# Designing a minibinder against an Lrp/AsnC regulator

The target is an Lrp/AsnC family transcriptional regulator from Natrialbaceae, possibly a single domain of it.

Target sequence: MAQDGLELDETDKGILQLLQHDARNYTTKEIGDAVGVSDTTVSNRIAALESEGVIEGYTVELDFERIGVNPKMLLVCTAPASEREALAEKAIEMDGVTEVRTVLAGERNLHVTTVGRSIAELSEISQRLEGIGLDLLDSGVVKSAHRCPFDHLGDDAVNP

Starting binder, 64 residues: NRELSRRLAERFIRAINRASSVEEGRALAERFLERFPGVISPDDRAIAINAFLKFRARMRRRQR

Predicted starting complex, target first:
């Protein structure tokens, strides 16, 4: 909880909103102009947010179908609660696994997103997940995913 | 066409659900995907692959 002294101010929130929208193309000057501070202040705030772990990292979103890697599958698994996080760390290291989510639940508590080019590749990934101790209970084809920046201030002062 | 693709995929899914083993199901899936290249839409292909994965999971739970 922010009770530990970690509190985001309005500048931090504006920076985070813009970065969630487009972390690649906004310069620190553009961000600064939008939130009303210098580019140096933006740089320092981003570095602090990274150091404190508020920004966990950066990545790219890929359309795997366009690059010839389909289908994309959601695999719904159960892990023993005491091992769930350790198994998630093992699962994310497997070739073809692109995302792992842990869910606070008794069953269906570890969800794996995977891609492959063939039934053989996807079967192998399923087999490896079972081999480390996960029970695969269900699966589905991921057709599309939709994301939106978290707007902590409603429609806010920094919409691009 | 899309109607033919869907009908073929549905037939495959029914066949795999009647398979007596994971090995039989995999062979059916591989033959289906090999025999109809270009006829089966990408979506129906994905659905058929998913059907096999669900069948496999079900069969492995029964064999434990």
């Amino acid at each position: 909880m922010a009770q530990d002294g970690l509190e985001l101010d309005e500048t931090d929130k504006g920076i985070l909103q813009l970065l969630q929208h487009d972390a690649r193309n906004y310069t620190t000057k553009e961000i600064g102009d939008a939130v009303g501070v210098s580019d140096t202040t933006v740089s320092n705030r981003i570095a602090a947010l990274e150091s404190e772990g508020v920004i966990e990292g950066y990545t790219v979103e890929l359309d795997f179908e366009r690059i010839g890697v389909n289908p994309k599958m959601l695999l719904v698994c159960t892990a023993p609660a005491s091992e769930r996080e350790a198994l998630a760390e093992k699962a994310i290291e497997m070739d073809g696994v692109t995302e792992v989510r842990t869910v606070l639940a008794g069953e269906r508590n570890l969800h794996v997103t995977t891609v492959g080019r063939s039934i053989a590749e996807l079967s192998e990934i399923s087999q490896r997940l079972e081999g480390i101790g996960l029970d695969l209970l269900d699966s589905g084809v991921v057709k599309s995913a939709h994301r939106c920046p978290f707007d902590h201030l409603g429609d806010d002062a920094v919409n691009p | 066409n899309r109607e033919l693709s869907r009908r073929l995929a549905e037939r495959f899914i029914r066949a795999i659900n009647r398979a007596s083993s994971v090995e039989e199901g995999r062979a059916l899936a591989e033959r289906f995907l090999e025999r109809f290249p270009g006829v089966i839409s990408p979506d129906d292909r994905a659905i058929a692959i998913n059907a096999f994965l669900k069948f496999r999971a079900r069969m492995r739970r029964r064999q434990r």

The site combines a helical face, including target I119, S123 and E130, with a strand running from D135 to V141 and nearby P71, M73 and K143. Below, residues numbered up to 64 are the binder's, and higher numbers are the target's.

All structures, and all verdicts on whether binding rises, falls or holds, come from computation rather than measurement. Each variant is built on and compared with the incumbent, the best design so far.

## Variant 1: N50S/R56M/R64K

Problem: On binder helix 3, N50 hydrogen-bonds to target S139 and the G140 backbone while contacting M73 and V141. R56 touches Q127 and pairs with E130, and terminal R64 pairs with D135. What does N50S/R56M/R64K do?

Solution: Predicted affinity decreases sharply, and no reliable binding arrangement emerges. Serine may be too short to replace the amide, and methionine cannot form a salt bridge, but their effects are inseparable here.

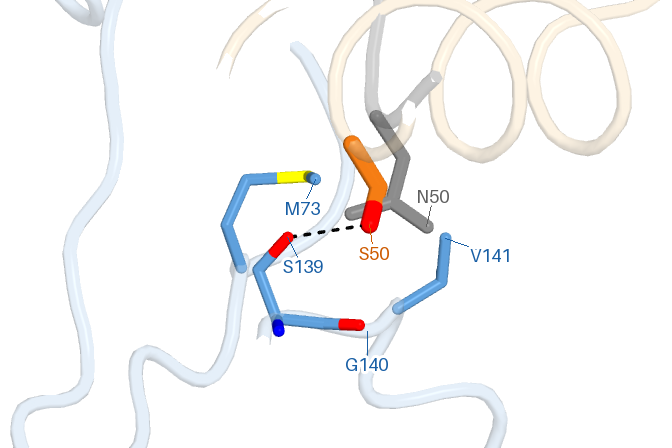
N50S beside target M73, S139, G140 and V141, with the old side chain gray, the new one orange and target residues blue. In every panel, a dashed line is a polar contact in that particular model; the description keeps to bonds found in a majority of the models.

## Variant 2: N50I/R64K

Problem: N50I/R64K again alters the strand-binding asparagine and the partner of target D135, this time leaving R56 alone. What follows?

Solution: Predicted affinity again decreases steeply, with no dependable pose. Isoleucine's side chain cannot hydrogen-bond to the strand, a likely cause, although R64K may contribute.

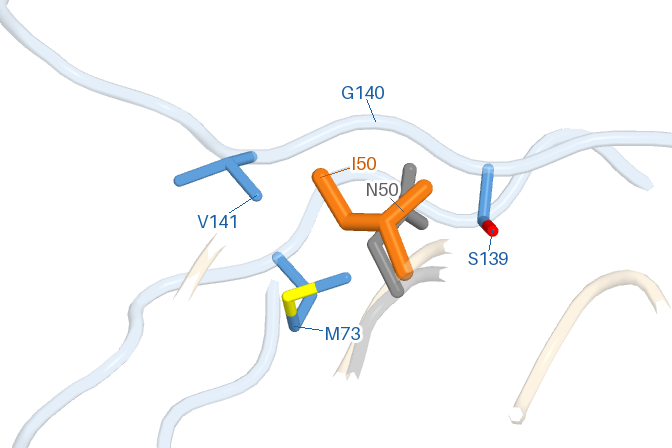
N50I, overlaid on the earlier design's pose, near target M73, S139, G140 and V141.

## Variant 3: F36Y/A57I

Problem: F36 in helix 2 has no lasting target contact, while A57 in helix 3 touches target L136. How does F36Y/A57I fare?

Solution: Predicted affinity increases, making this the incumbent. I57 extends along L136, L137 and D138, plausibly covering surface that alanine leaves bare. Y36 stays off the interface, though an indirect effect is possible.

Elsewhere, R26 reaches I119, K54 hydrogen-bonds to the S139 backbone, L53 trades L122 for M73, and R56 leaves Q127.

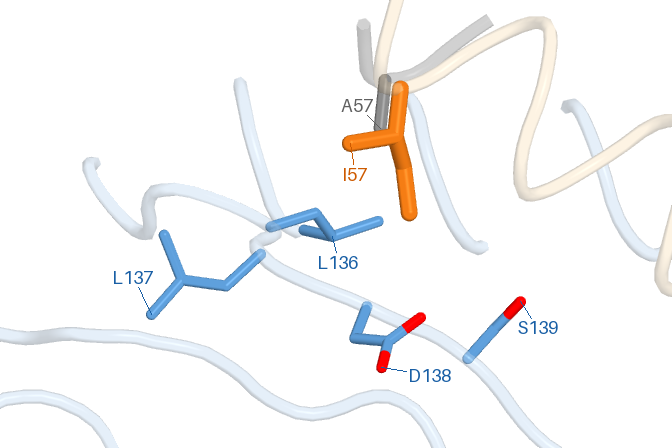
A57I alongside target L136, L137, D138 and S139.

## Variant 4: R56N/R64H

Problem: R56 and R64 form salt bridges with target E130 and D135, respectively. What is the effect of R56N/R64H?

Solution: Predicted affinity decreases. N56 only grazes S123, H64 finds no stable partner, and R26 and R45 lose hold of I119 and the N70 backbone. These shorter, largely neutral side chains probably lack the reach and charge the acids call for.

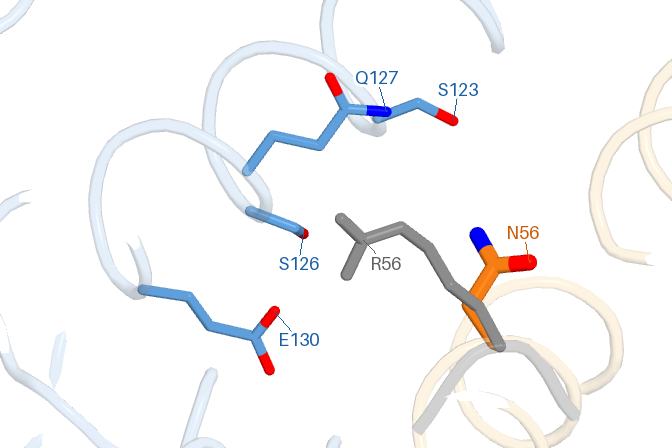
R56N with target S123, S126, Q127 and E130.

## Variant 5: L33A/R64H

Problem: L33 in helix 2 rests against target I119, and R64 pairs with D135. How does L33A/R64H compare?

Solution: There is a large decrease in predicted affinity. Neither new residue holds a contact, R26 leaves I119, and R45 loses backbone hydrogen bonds to N70 and R117. New contacts from I49 to L122 and L53 to S139 do not compensate. Uncovering hydrophobic I119 probably adds to the cost of the missing salt bridge.

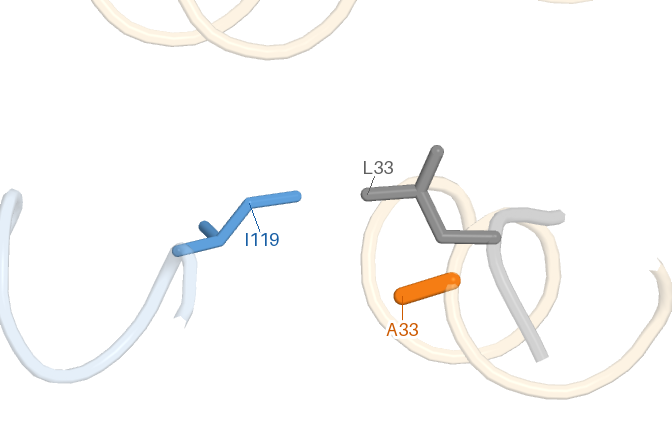
L33A next to target I119.

## Variant 6: I47A/I49Y/N50F

Problem: In helix 3, I47 brushes target V141, I49 sits against P71 and I119, and N50 bonds to the strand. What comes of I47A/I49Y/N50F?

Solution: Predicted affinity decreases greatly, and the binder cannot be placed with confidence. The aromatic rings may crowd this region, and phenylalanine gives up the hydrogen bonds of N50.

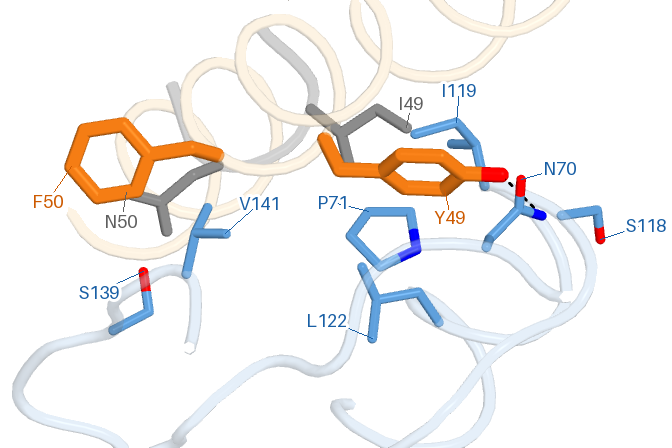
I49Y and N50F among target N70, P71, I119, L122, S139 and V141.

## Variant 7: R26S/F52L/R60H

Problem: R26 in helix 2 and F52 in helix 3 both contact target I119, while R60 pairs with E130. Which way does R26S/F52L/R60H move the prediction?

Solution: Predicted affinity decreases. L52 still meets I119, but S26 does not, and H60 makes only glancing contact with E130. Thinner packing and lost charge pairing could each be responsible.

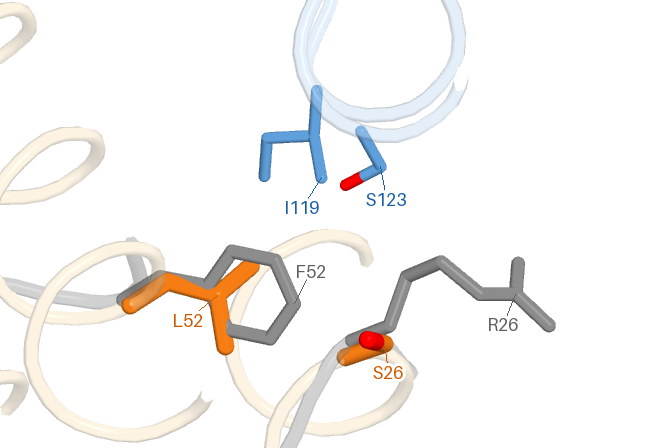
F52L and R26S near target I119 and S123.

## Variant 8: D43Q/A46I

Problem: Early in helix 3, D43 forms a salt bridge with target K143, and A46 lies against P71 and V141. What does D43Q/A46I bring?

Solution: It brings a steep decrease in predicted affinity. Q43 loses K143, and I46 reaches only what alanine already did. R56 gains a hydrogen bond to S126, but R26 leaves I119 and R45 releases N70 and R117. Besides the lost charge, extra bulk at 46 may displace the helix.

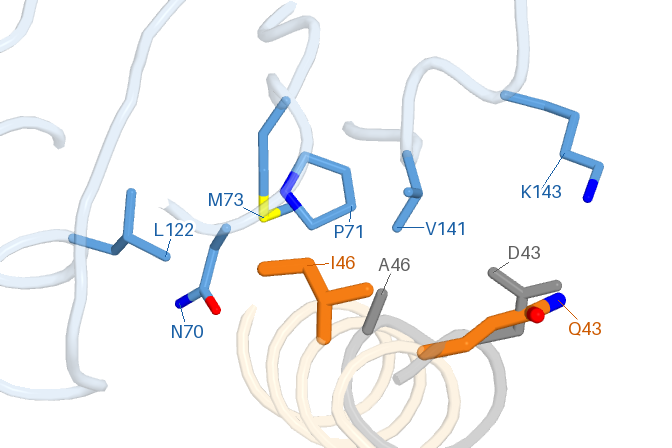
A46I and D43Q with target N70, P71, M73, V141 and K143.

## Variant 9: A19Q/R26L

Problem: Loop residue A19 makes no sustained target contact, and R26 leans on target I119. What happens with A19Q/R26L?

Solution: Predicted affinity increases, and this variant becomes the incumbent. L26 covers I119 and A120, a nonpolar patch that probably suits leucine better than arginine. Q19 remains clear of the target, though its share is not isolated.

F52 also gains S123, L53 gains S139, and I49 shifts from P71 to M73. R45 loses its backbone bonds to N70 and R117, so these appear dispensable.

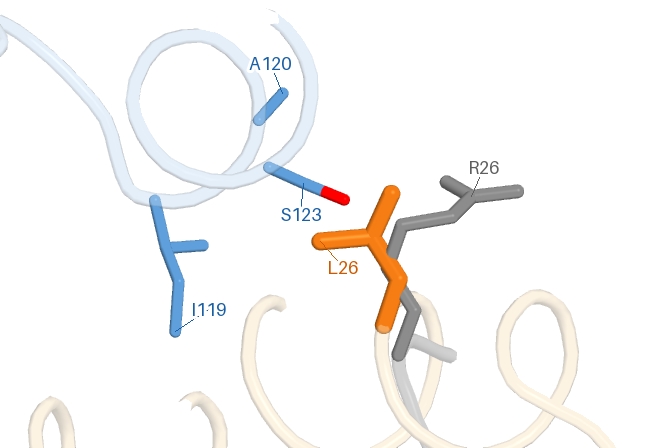
R26L beside target I119, A120 and S123.

## Variant 10: R11A/P37A/S41T

Problem: R11 in helix 1, P37 in helix 2 and loop residue S41 all lack persistent target contacts. What should be expected of R11A/P37A/S41T?

Solution: Predicted affinity increases, so all three substitutions enter the incumbent. None of the new residues engages the target, and contacts do not explain the gain. An effect on the binder's own fold is conceivable, since alanine favors helices more than proline does.

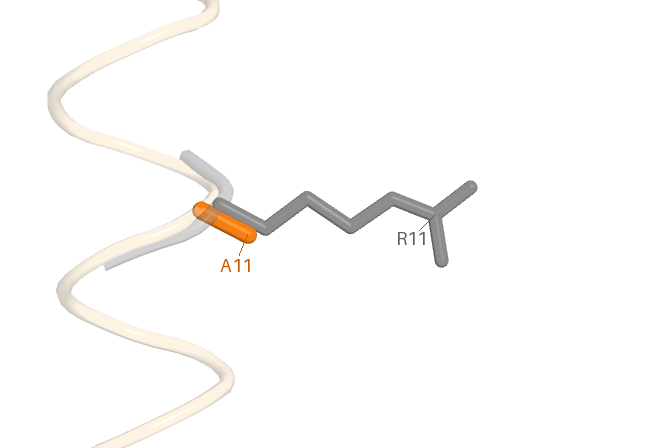
R11A, with no target residue near enough to be drawn.

## Variant 11: L33E/R56L/R61W

Problem: L33 contacts target I119, and R61 skims L136 and L137. R56 now hydrogen-bonds to S123, lies along S126 and Q127, and pairs with E130. How does L33E/R56L/R61W perform?

Solution: Predicted affinity decreases markedly. E33 touches S118 and I119 and bonds to the I119 backbone, W61 meets L137, and L56 keeps only S123. A29 gains I119 and I49 swaps M73 for L122, while L26 leaves its patch. A charge beside I119 and the lost E130 pairing probably outweigh the added contacts.

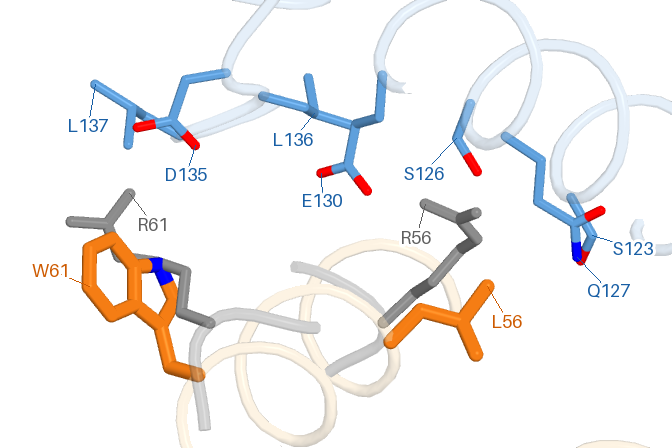
R56L and R61W with target S123, S126, Q127, E130, L136 and L137.

## Variant 12: K54R/R56L

Problem: K54 pairs with target D138 and hydrogen-bonds to the S139 backbone, while R56 spans S123 to E130. What results from K54R/R56L?

Solution: A decrease in predicted affinity follows. R54 retains the salt bridge but not the backbone bond, and L56 touches only S123. R60 picks up S126 and Q127, apparently too little to replace those polar interactions.

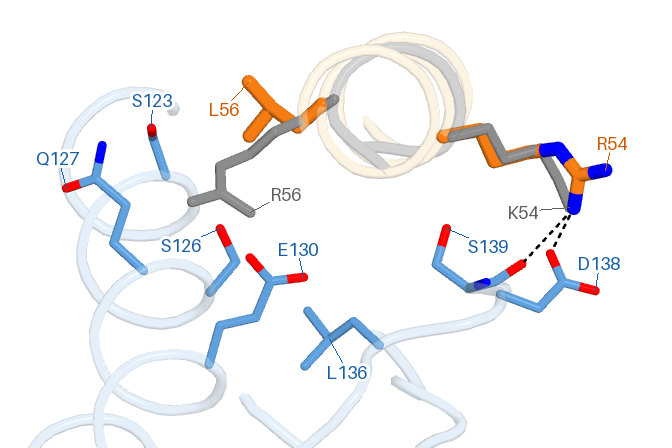
R56L and K54R near target S123, S126, Q127, E130, D138 and S139.

## Variant 13: A46Q/L53F

Problem: A46 sits against target P71 and V141, and L53, midway along helix 3, against M73 and S139. How does A46Q/L53F affect the interface?

Solution: Predicted affinity decreases. Q46 keeps alanine's partners, while F53 keeps M73 and exchanges S139 for L122 and S123. The contacts offer no clear cause, though either larger side chain may fit less comfortably.

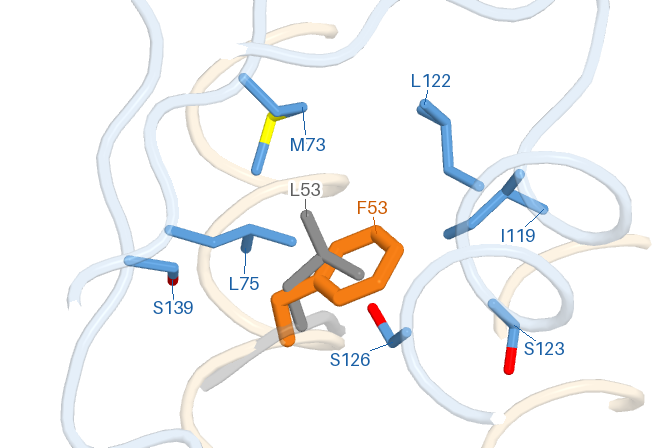
L53F among target M73, L75, L122, S123 and S139.

## Variant 14: L26V/F52Y

Problem: L26 covers target I119 and A120, and F52 contacts I119 and S123. What is the outcome of L26V/F52Y?

Solution: The pair decreases predicted affinity. V26 scarcely reaches I119, Y52 loses S123, and the hydrogen bond from R56 to S123 disappears. Valine seems too short, and tyrosine's hydroxyl may disturb the packing.

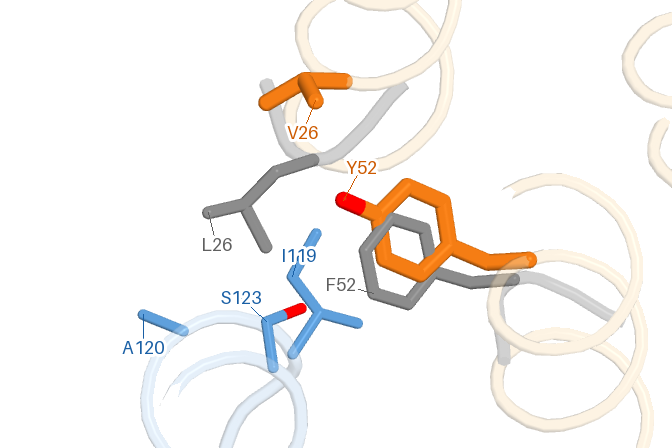
F52Y and L26V beside target I119, A120 and S123.

## Variant 15: F52L/R60I/R64N

Problem: F52 lies on target I119 and S123, while R60 and R64 pair with E130 and D135. Where does F52L/R60I/R64N lead?

Solution: Predicted affinity decreases by a wide margin. L52 holds only I119, I60 hardly meets E130, and N64 disengages. L26 also leaves its patch, and R56 loses its bond to S123. Weakening packing and charge pairing together likely explains the size of the drop.

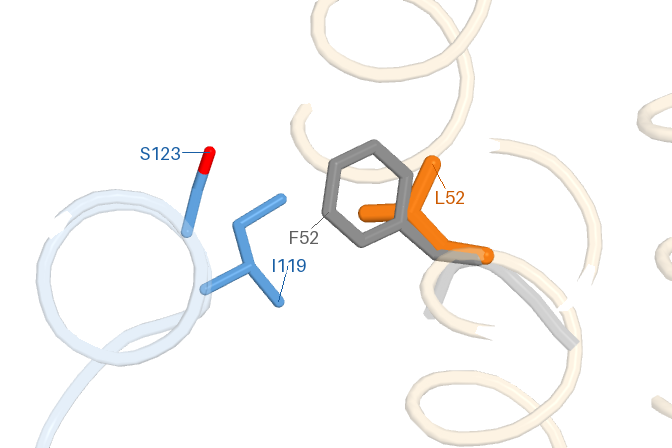
F52L next to target I119 and S123.

## Variant 16: N50H/K54R/R64Y

Problem: Along the target strand, N50 hydrogen-bonds to S139 and G140, K54 engages D138 and S139, and R64 pairs with D135. What does N50H/K54R/R64Y do?

Solution: Predicted affinity decreases. H50 bonds to the side chain and backbone of S139 and touches V141, but loses G140. R54 keeps only D138, and Y64 has no steady partner. Histidine's hydrogen bonding may be why a pose survives, unlike with serine, isoleucine or phenylalanine at 50.

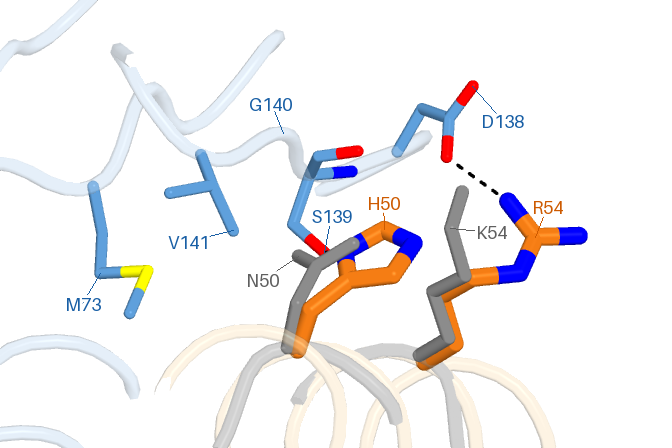
N50H and K54R along target D138, S139, G140 and V141.

## Variant 17: F52M/L53K

Problem: F52 contacts target I119 and S123, and neighboring L53 contacts M73 and S139. How does F52M/L53K turn out?

Solution: The decrease in predicted affinity is large, and no trustworthy pose remains. Burying lysine's charge near M73 is a plausible cause, perhaps compounded by losing the ring at 52.

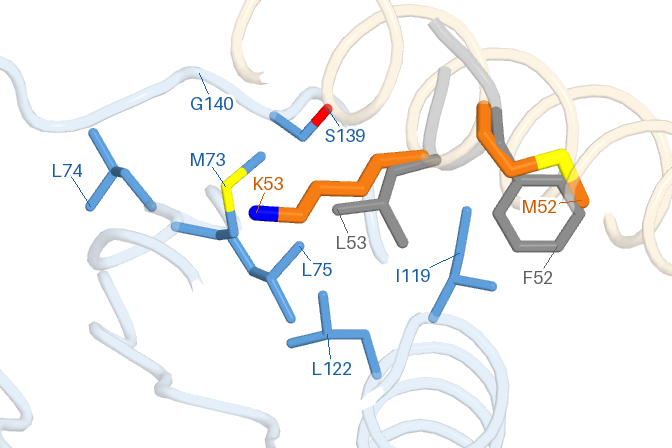
L53K and F52M, overlaid on the earlier design's pose, near target M73, L75, I119, L122 and S139.

## The resulting design

The best design is variant 10, carrying R11A/A19Q/R26L/F36Y/P37A/S41T/A57I. Its predicted affinity is far above that of the start, and its interface is modelled with confidence.

Final sequence: NRELSRRLAEAFIRAINRQSSVEEGLALAERFLERYAGVITPDDRAIAINAFLKFRIRMRRRQR

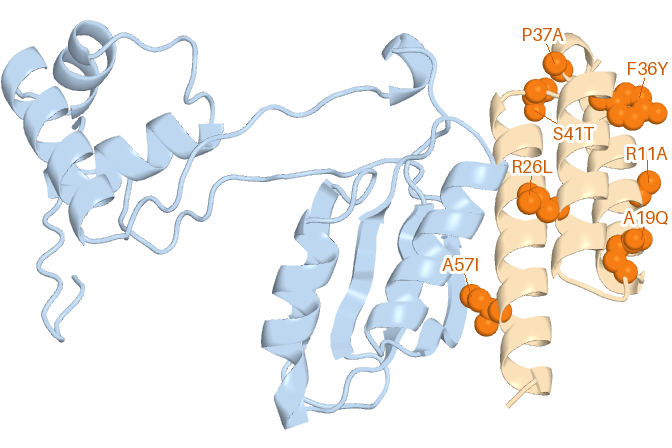
The whole final complex, with the target pale blue, the binder pale orange and side chains that differ from the start as orange spheres.

## What this target wants

Because substitutions came in groups, preferences at single positions are inferences. The predictions favor hydrophobic cover around target I119 from binder L26, L33, I49 and F52, with L53 against M73 and I57 along L136 to D138. Position 46 seems best kept small beside P71 and V141.

They also favor asparagine at 50 for hydrogen bonding to target S139 and G140, and complementary charges around this core: D43 for K143, K54 for D138, R56 and R60 for E130, and R64 for D135.

The predictions disfavor removing those charges, shortening 26 or 33, placing a charge at 33 or 53, adding bulk at 46, 49 or 53, and replacing F52 or N50.